Client: What is the target?

Consultant: A nuclear transport factor 2 family protein from Rhizobiaceae, possibly just one domain of it. The site spans a helical face and a neighbouring loop and strand.

Client: The target sequence is: MARARKIDPSLRESIDKADKFWQEGNKEWFELLTDDVVVYAVASAEPFEGRKAYEEYFGPRLTGGTRVAKPMTRDIQMLQDDNAVVAQTLQVKEDDVIANIRQSVIWRKVSADDGWKIQHLHTTIIGRPTAADAKGFAKAAPSGIRVLNEKIATISAVLGVAQ

My starting nanobody is: QVQLVESGGGLVQAGGSLRLSCAASGFTVSTNKMRWYRQAPGKEREWVAAISSDKGSTYYADSVKGRFTISRDNAKNTVYLQMNSLKPEDTAVYYCNVLVVKPGKGGDEYWGQGTQVTVSA

In silico complex, binder last:
């Protein structure tokens, strides 16, 4: 039987940077995306095609809020030496709103110099957060945490604008 | 253990200046996003300024742009807020904040206990 490919340590470093930049609202997040990235975001019926379109939409939202994310699961699968899929479930708190999300992320190693970048990002909301989920953020949050329902929540509540 | 200790608050006349300090321990200020917030009596807490991890880009709320400057001293592991041209509406408790993101573990926010700034007319 063929062995599973060993995860490239440089991919783990890039994932760690993406996690950090996204949570911090650091615009260097966009430097970890390919020019032709495709993004299926929670609030948009249509995907964003290309980093420029996505950055014009998400740039202000990225820098305008606070967010904390806890990885609940993360499965990293090397498809080739220069391609990987990351399937992950995160619990996210943005301002006083929490959501559980699921993401599928395709990473490509663009070159030795440019390193790993995200080629495809798909995010969906999963289930309703529970009171236990809210307790997981209590030390970091003021009182009054709201919980999103299964209806499409306003993108501002998840992605950087409290309503 | 992450700790943030603010200092430098006090009473100052309108038009005056103060410099707030946020001494940090348990993490490195240069590799984490640091922020200042303030809260006036009876009002919601509001964001004032931020300095990003790594490159150290600075960001400000519109109400303080041109008057306040956030900076850091990596050797002292300390973040500053230089407040110039102070107005009575700047009166608030000022809080230092950090987001600490550990690889694979996610992020946690930490707050200082605050320092009072009072600007008299």
């Amino acid at each position: 039987m063929a062995r599973a490919r060993k995860i490239d340590p440089s991919l783990r470093e890039s994932i760690d940077k993406a996690d950090k930049f996204w949570q911090e609202g650091n615009k260097e997040w966009f430097e970890l995306l390919t020019d032709d990235v495709v993004v299926y975001a929670v609030a948009s019926a249509e995907p964003f095609e290309g980093r420029k379109a996505y950055e014009e939409y998400f740039g202000p939202r990225l820098t305008g809020g606070t967010r904390v994310a806890k990885p609940m699961t993360r499965d990293i699968q090397m498809l080739q030496d220069d391609n990987a899929v990351v399937a992950q479930t995160l619990q996210v708190k943005e301002d006083d709103v929490i959501a559980n999300i699921r993401q599928s992320v395709i990473w490509r190693k663009v070159s030795a110099d440019d390193g790993w970048k995200i080629q495809h990002l798909h995010t969906t909301i999963i289930g309703r957060p529970t009171a236990a989920d809210a307790k997981g953020f209590a030390k970091a949050a003021p009182s009054g945490i709201r919980v999103l329902n299964e209806k499409i929540a306003t993108i501002s509540a998840v992605l950087g604008v409290a309503q | 253990q992450v700790q943030l200790v603010e200092s430098g608050g006090g009473l100052v006349q309108a038009g005056g200046s103060l410099r707030l300090s946020c001494a940090a321990s348990g993490f490195t200020v240069s590799t984490n996003k640091m922020r200042w917030y303030r809260q006036a009596p009876g009002k919601e807490r509001e964001w004032v300024a931020a300095i990003s991890s790594d490159k150290g880009s600075t960001y400000y709320a519109d109400s303080v742009k041109g008057r306040f400057t956030i900076s850091r001293d990596n050797a002292k592991n300390t973040v500053y807020l230089q407040m110039n041209s102070l107005k009575p509406e700047d009166t608030a408790v000022y809080y230092c904040n950090v987001l600490v993101v550990k690889p694979g573990k996610g992020g946690d926010e930490y707050w200082g206990q605050g320092t009072q700034v009072t600007v008299s007319a």

How do they meet?

Consultant: With each chain numbered sequentially, the binder's CDR1 and CDR2 face the target helix around K20 and E24. Its CDR3 runs from target D16 and Q23 across to V68 and K70. All structures and binding effects here are computed predictions, not measurements. We compare each mutant with the reference, the best design so far.

Client: Does S53->W + V101->Y disrupt association with the target?

Consultant: Yes, association is predicted to suffer. Binder S53 in CDR2 hydrogen-bonds to target E24, while V101 in CDR3 rests against target K20 and Q23. The mutant has no reliable pose. Aromatic rings may be too bulky here, but either mutation could be responsible.

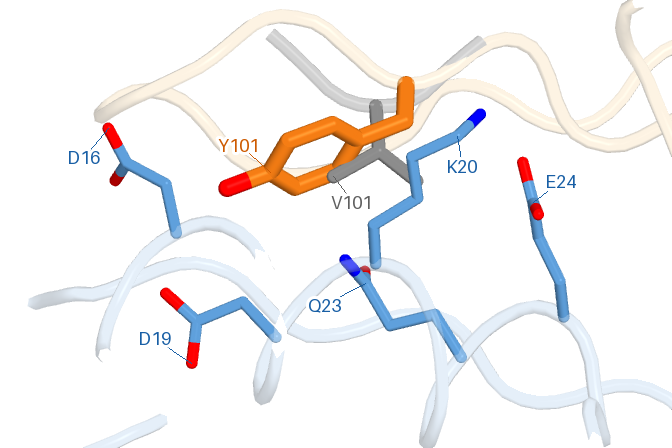
V101->Y near target K20, Q23 and E24, with the old side chain gray, the new one orange and target residues blue. Each close-up shows one of several predicted models, with close polar atoms joined by dashes; the text counts only contacts that most of the models share.

Client: Should L99->H + V101->E keep, gain or lose binding?

Consultant: It is predicted to lose binding. Both CDR3 residues give the helix a nonpolar surface, with L99 lying against target Q23 and E24. Polar replacements may suit that role poorly, though the mutant's placement is too uncertain to tell.

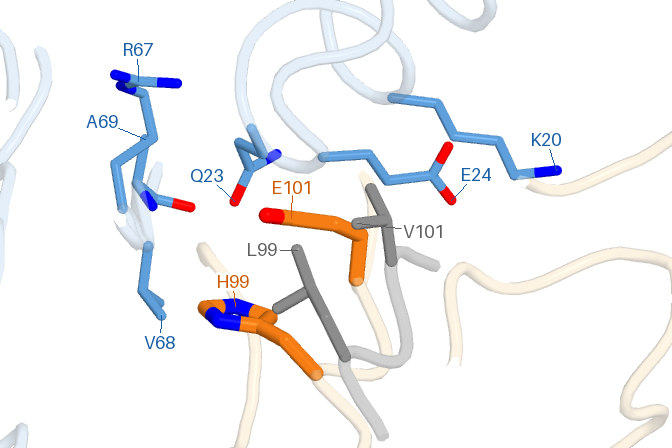
L99->H + V101->E laid onto the reference pose, beside target K20, Q23 and E24.

Client: Does P103->S + G106->R retain, exceed or fall short of the reference's binding?

Consultant: It falls short in the prediction, with no dependable pose. In CDR3, P103 leans on target D16, and G106 only grazes the region around target K70. Proline restricts a backbone and glycine permits unusual turns, so replacing them may reshape the loop.

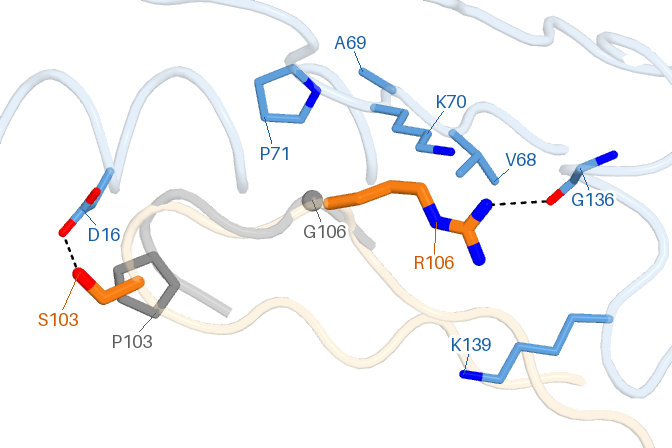
P103->S + G106->R with target D16, K70 and P71.

Client: Does S53->T + V101->F + E109->D make a weaker binder?

Consultant: Yes, it is modelled as weaker. Threonine adds a methyl group at the binder's link to target E24, phenylalanine enlarges position 101, and aspartate shortens a CDR3 side chain lying on target V68. Without a trustworthy pose, I cannot separate their effects.

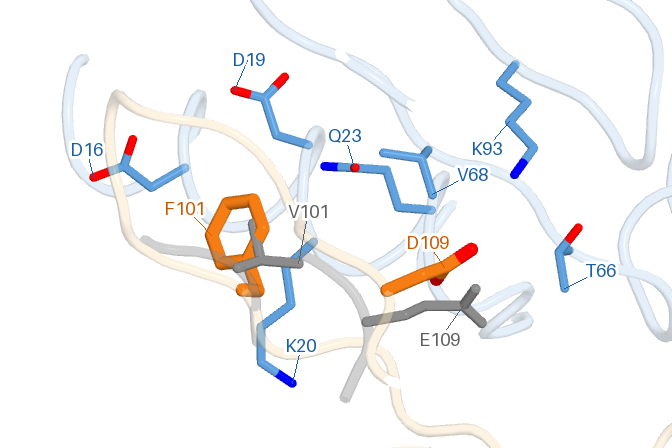
V101->F + E109->D with target K20, Q23, V68 and K93.

Client: Is V101->N + G107->F + D108->W expected to enhance or reduce affinity?

Consultant: It is expected to reduce it, and no clear pose emerges. In CDR3, the G107 backbone hydrogen-bonds to target Q23, A69 and K70, while D108 forms salt bridges with target K70 and K139. Large rings could crowd this close approach, and tryptophan cannot supply the charge.

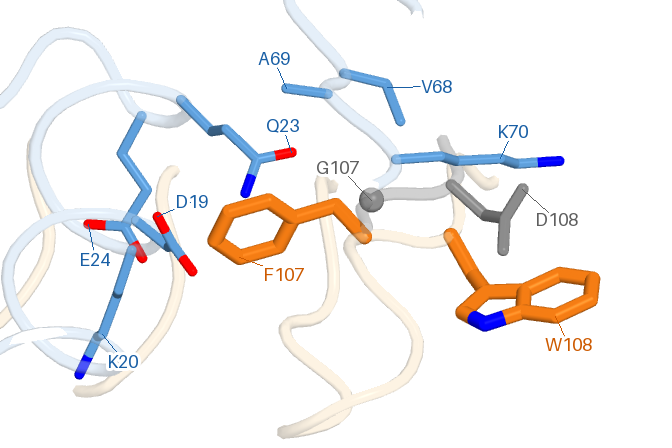
G107->F + D108->W with target Q23, A69 and K70.

Client: Does S53->T + D108->I disrupt association?

Consultant: Yes, the prediction is poorer association, with an uncertain pose. Threonine keeps a hydroxyl, but isoleucine removes the acid facing the target's lysines. That is a plausible cost, though S53->T is not tested alone.

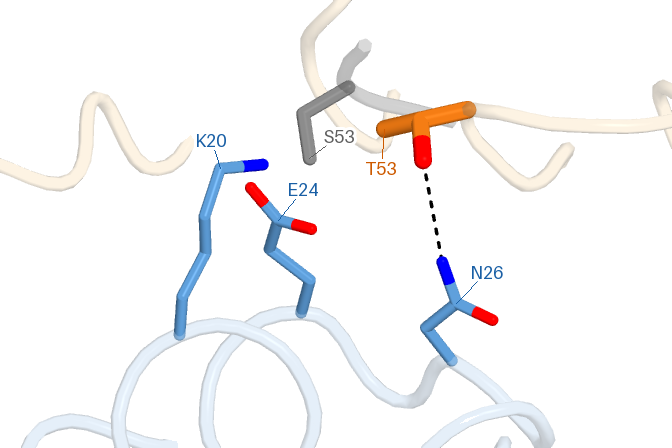
S53->T beside target K20, E24 and N26.

Client: Is K33->Q + K105->E likely to keep, gain or lose binding?

Consultant: It is predicted to gain binding. In CDR1, Q33 keeps the lysine's packing and backbone contact with target E24, and now also bonds to it through its own backbone. Position 105 in CDR3 only brushes the target either way. Binder R35 gains hydrogen bonds to the target's Q23 and E24 backbone, and S53 reaches target N26, although G107 loses its bonds to A69 and K70. A closer fit at the helix end may explain the gain. This mutant becomes the reference.

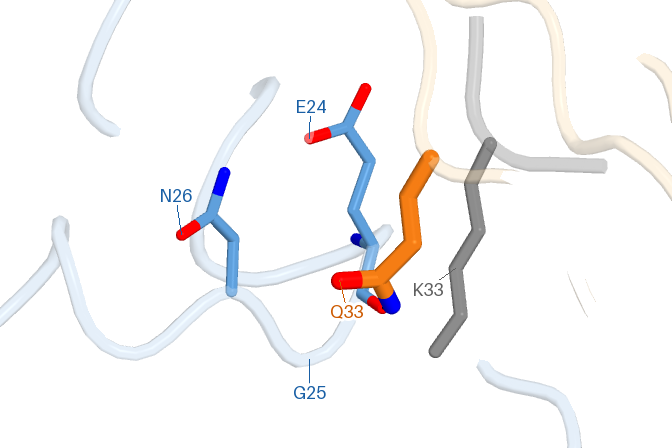
K33->Q beside target E24, G25 and N26.

Client: Where does T31->D + N97->F stand against that reference?

Consultant: Its predicted binding far exceeds it. Position 31 in CDR1 keeps its backbone bond to target K20. At the base of CDR3, N97 has no steady contact, whereas F97 lies against target T66. Binder R35 gains contacts with target T63 and G65 while losing its bond to Q23. The ring's new packing is an appealing explanation, but neither mutation is isolated. Both carry forward.

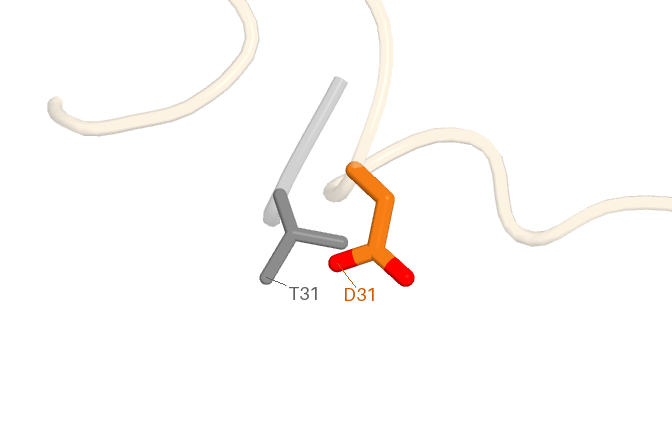
T31->D, with no target residue close enough to be drawn.

Client: Does D54->Y + E109->A make a weaker binder?

Consultant: Yes, far weaker by prediction. In CDR2, tyrosine removes an acid lying close to target E28 and settles on target F21, which looks helpful. But alanine gives up E109's packing on target V68 and the salt bridge it makes with K93 in the reference. Binder R35 also loses contacts around target T63 to T66.

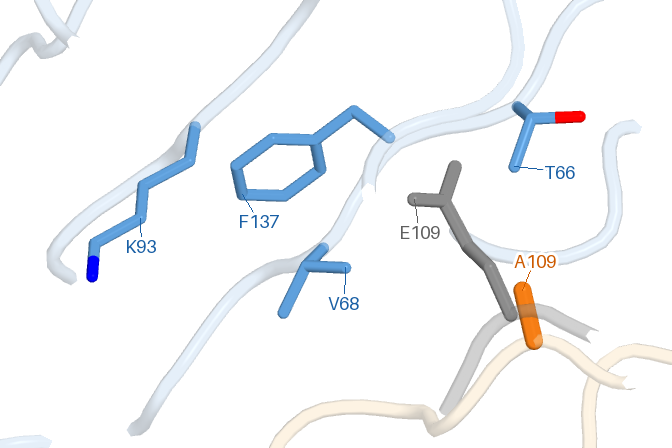
E109->A with target T66, V68, K93 and F137.

Client: Is D54->Y + E105->V + E109->A expected to enhance or reduce affinity?

Consultant: It is expected to reduce it greatly. Binder Y54 touches target K17 and F21, and V105 merely skims target K70 and P71. The added valine does not rescue the pair, and the E109 contacts are again missing.

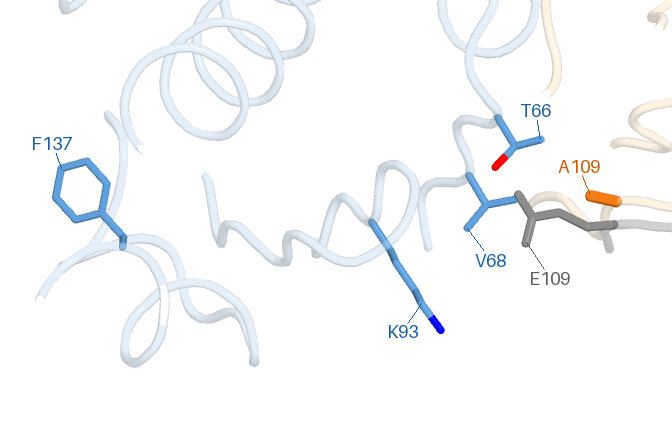
E109->A near target V68 and K93.

Client: Does R35->F + P103->V disrupt association?

Consultant: Yes, severe disruption is predicted, with no credible pose. Binder R35 in CDR1 hydrogen-bonds to the backbone of target E24, T63 and G65, which a phenyl ring cannot do. Losing the proline against target D16 may contribute too.

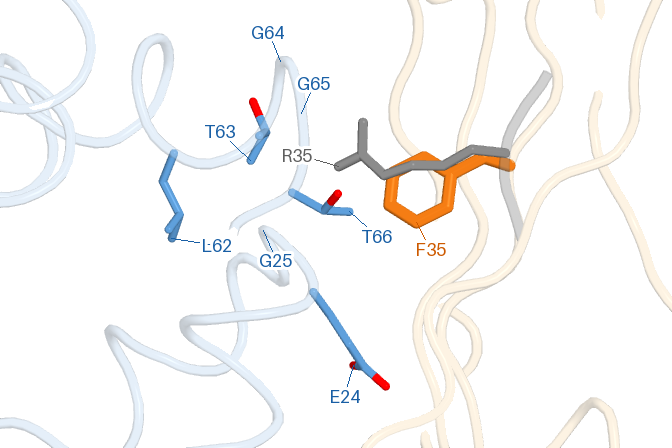
R35->F among target E24, T63, G65 and T66.

Client: Should D31->N + F97->Y + L99->F keep, gain or lose binding?

Consultant: It is predicted to lose a great deal. Binder N31 still bonds to target K20, and Y97 still rests on T66. F99 extends leucine's contact from target Q23 to E24 and V68, while binder V101 loses Q23 and Y59 loses T63. Crowding at position 99 is possible, but the contacts do not fully explain so large a drop.

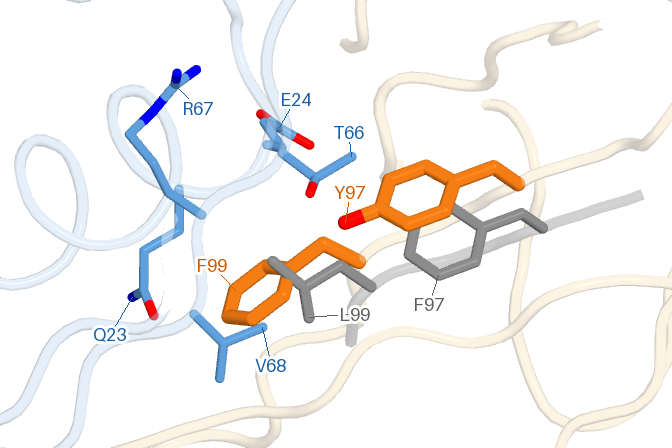
F97->Y + L99->F with target Q23, E24, T66 and V68.

Client: Does S53->F + Y59->F retain, exceed or fall short of the reference?

Consultant: It falls far short in the prediction and cannot be placed reliably. Both CDR2 positions lose a hydroxyl: S53 bonds to target N26, and Y59 lies against target K27 and T63. Since tryptophan and threonine at 53 also appear in poorer mutants, space there may be tight.

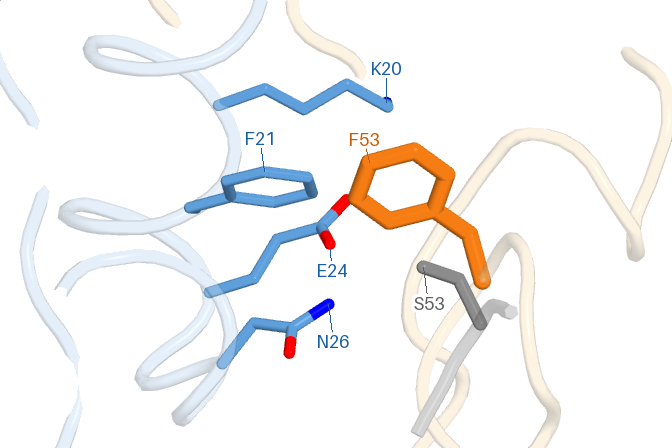
S53->F beside target K20, F21, E24 and N26.

Client: Does R35->L + P103->R make a weaker binder?

Consultant: Yes, it is computed to be much weaker, with an unresolved pose. Arginine at 103 might pair with target D16, but leucine at 35 cannot donate side-chain hydrogen bonds to the target backbone. Both R35 mutants also replace P103, so the blame remains unassigned.

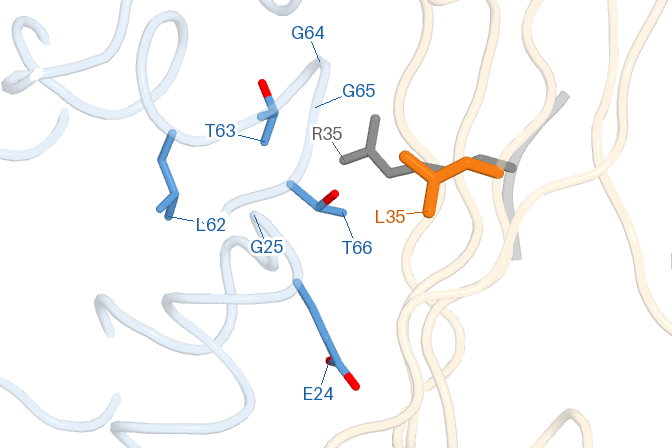
R35->L among target E24, T63, G65 and T66.

Client: Is N32->A + P103->N + E109->A expected to enhance or reduce affinity?

Consultant: A large reduction is expected. Position 32 in CDR1 hardly meets the target either way, and N103 keeps the contact with target D16 while adding a hydrogen bond. Yet A109 again abandons target V68 and K93, which may outweigh that addition.

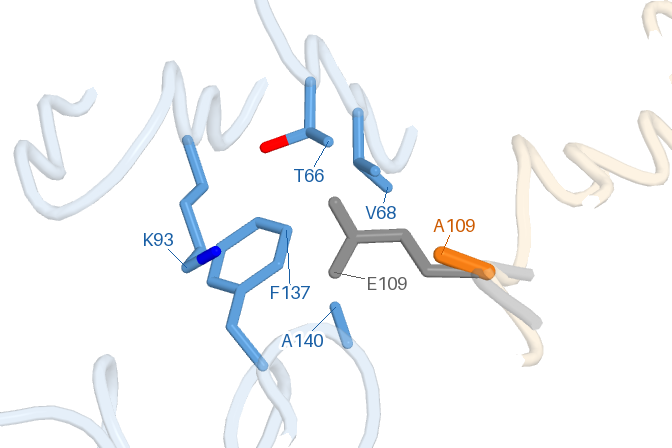
E109->A with target V68, K93, F137 and A140.

Client: Does D54->E + G106->Y disrupt association?

Consultant: Yes, it is predicted to do so badly. Binder E54 forms a salt bridge with target K17. Y106 spreads over target V68, A69, K70 and K93 and hydrogen-bonds to Q91, while binder R35 loses contacts around target T63 to T66. The new contacts look favorable and do not explain the result; perhaps the loop needs glycine's backbone freedom.

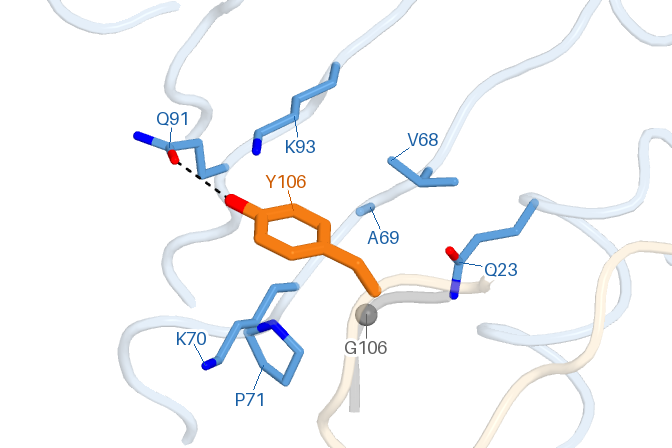
G106->Y with target V68, K70, Q91 and K93.

Client: Is G104->E + G106->N likely to keep, gain or lose binding?

Consultant: A heavy loss is predicted. Both CDR3 glycines barely reach the target. E104 gains a salt bridge with target R74 but sits near the like-charged D16, and N106 meets target K70. Binder S53 loses its bond to target N26. Repulsion or loop strain could be the cause.

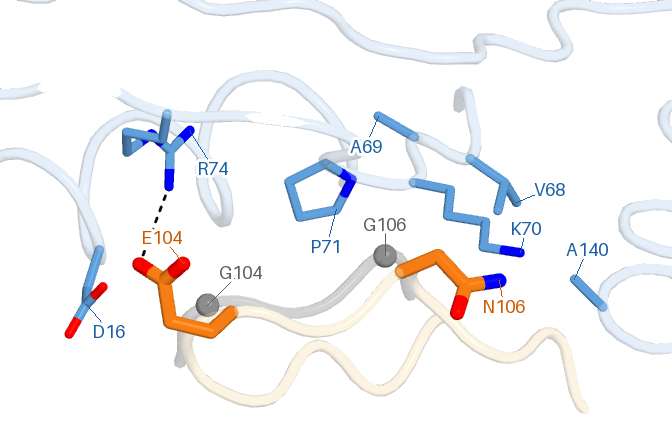
G104->E + G106->N with target D16, K70 and R74.

Client: Does D54->Y + L99->A + E105->V retain, exceed or fall short of the reference?

Consultant: It exceeds it in predicted binding and becomes the reference. Binder Y54 rests on target K20, removing the acid near E28. A99 gives up leucine's packing on target Q23, and V105 stays peripheral. Binder Q33 regains its bond to the target's E24 backbone, and framework Y37 bonds to the G65 backbone, so a smaller residue 99 may let the surfaces settle differently.

Binder R35 nears the like-charged target R67 and loses the same contacts as in the E109->A mutants, so that loss alone is unlikely to explain their decline. D54->Y + E105->V also appears in one of them, suggesting that keeping E109, shrinking L99 or both make the difference.

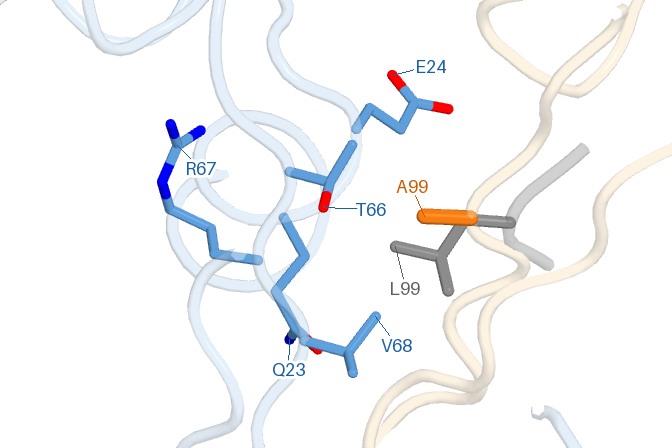
L99->A with target Q23, E24, T66 and V68.

Client: Which design is best overall?

Consultant: That one, which is predicted to bind far better than the start and has a confidently modelled interface. It carries T31->D + K33->Q + D54->Y + N97->F + L99->A + K105->V.

Its sequence is: QVQLVESGGGLVQAGGSLRLSCAASGFTVSDNQMRWYRQAPGKEREWVAAISSYKGSTYYADSVKGRFTISRDNAKNTVYLQMNSLKPEDTAVYYCFVAVVKPGVGGDEYWGQGTQVTVSA

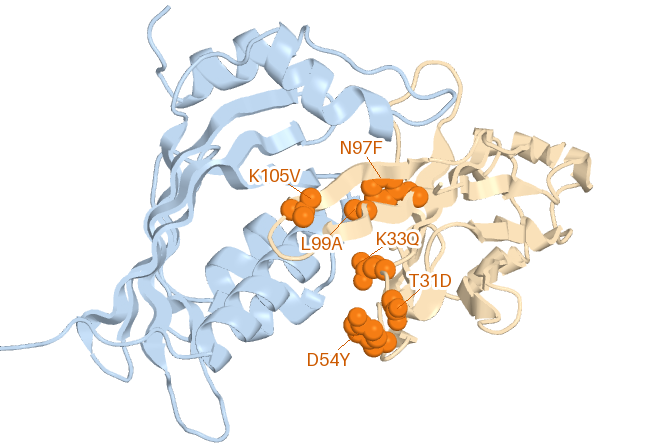
The final complex, with the target pale blue, the binder pale orange and side chains that differ from the start as orange spheres.

Client: What does this target want from a binder?

Consultant: The predictions favor hydrogen bonding around the helix end, from binder Q33, R35 and a small S53 to target Q23 through N26. They favor aromatic cover for target T66, supplied by F97 with framework Y37 and W111, and Y54 and a compact V101 against target K20. Acids suit the charged partners: binder D108 pairs with target K70, and E109 with K93 while covering V68. Framework R45 adds a salt bridge to target D95.

They also favor keeping P103 and the CDR3 glycines, especially G107, whose backbone bonds to the target. Avoid bulky rings at 53, 99 and 101, nonpolar replacements for R35, and removing the acids at 108 and 109. Because every mutant combines mutations, these preferences are inferences, and extra contacts alone do not guarantee better predicted binding.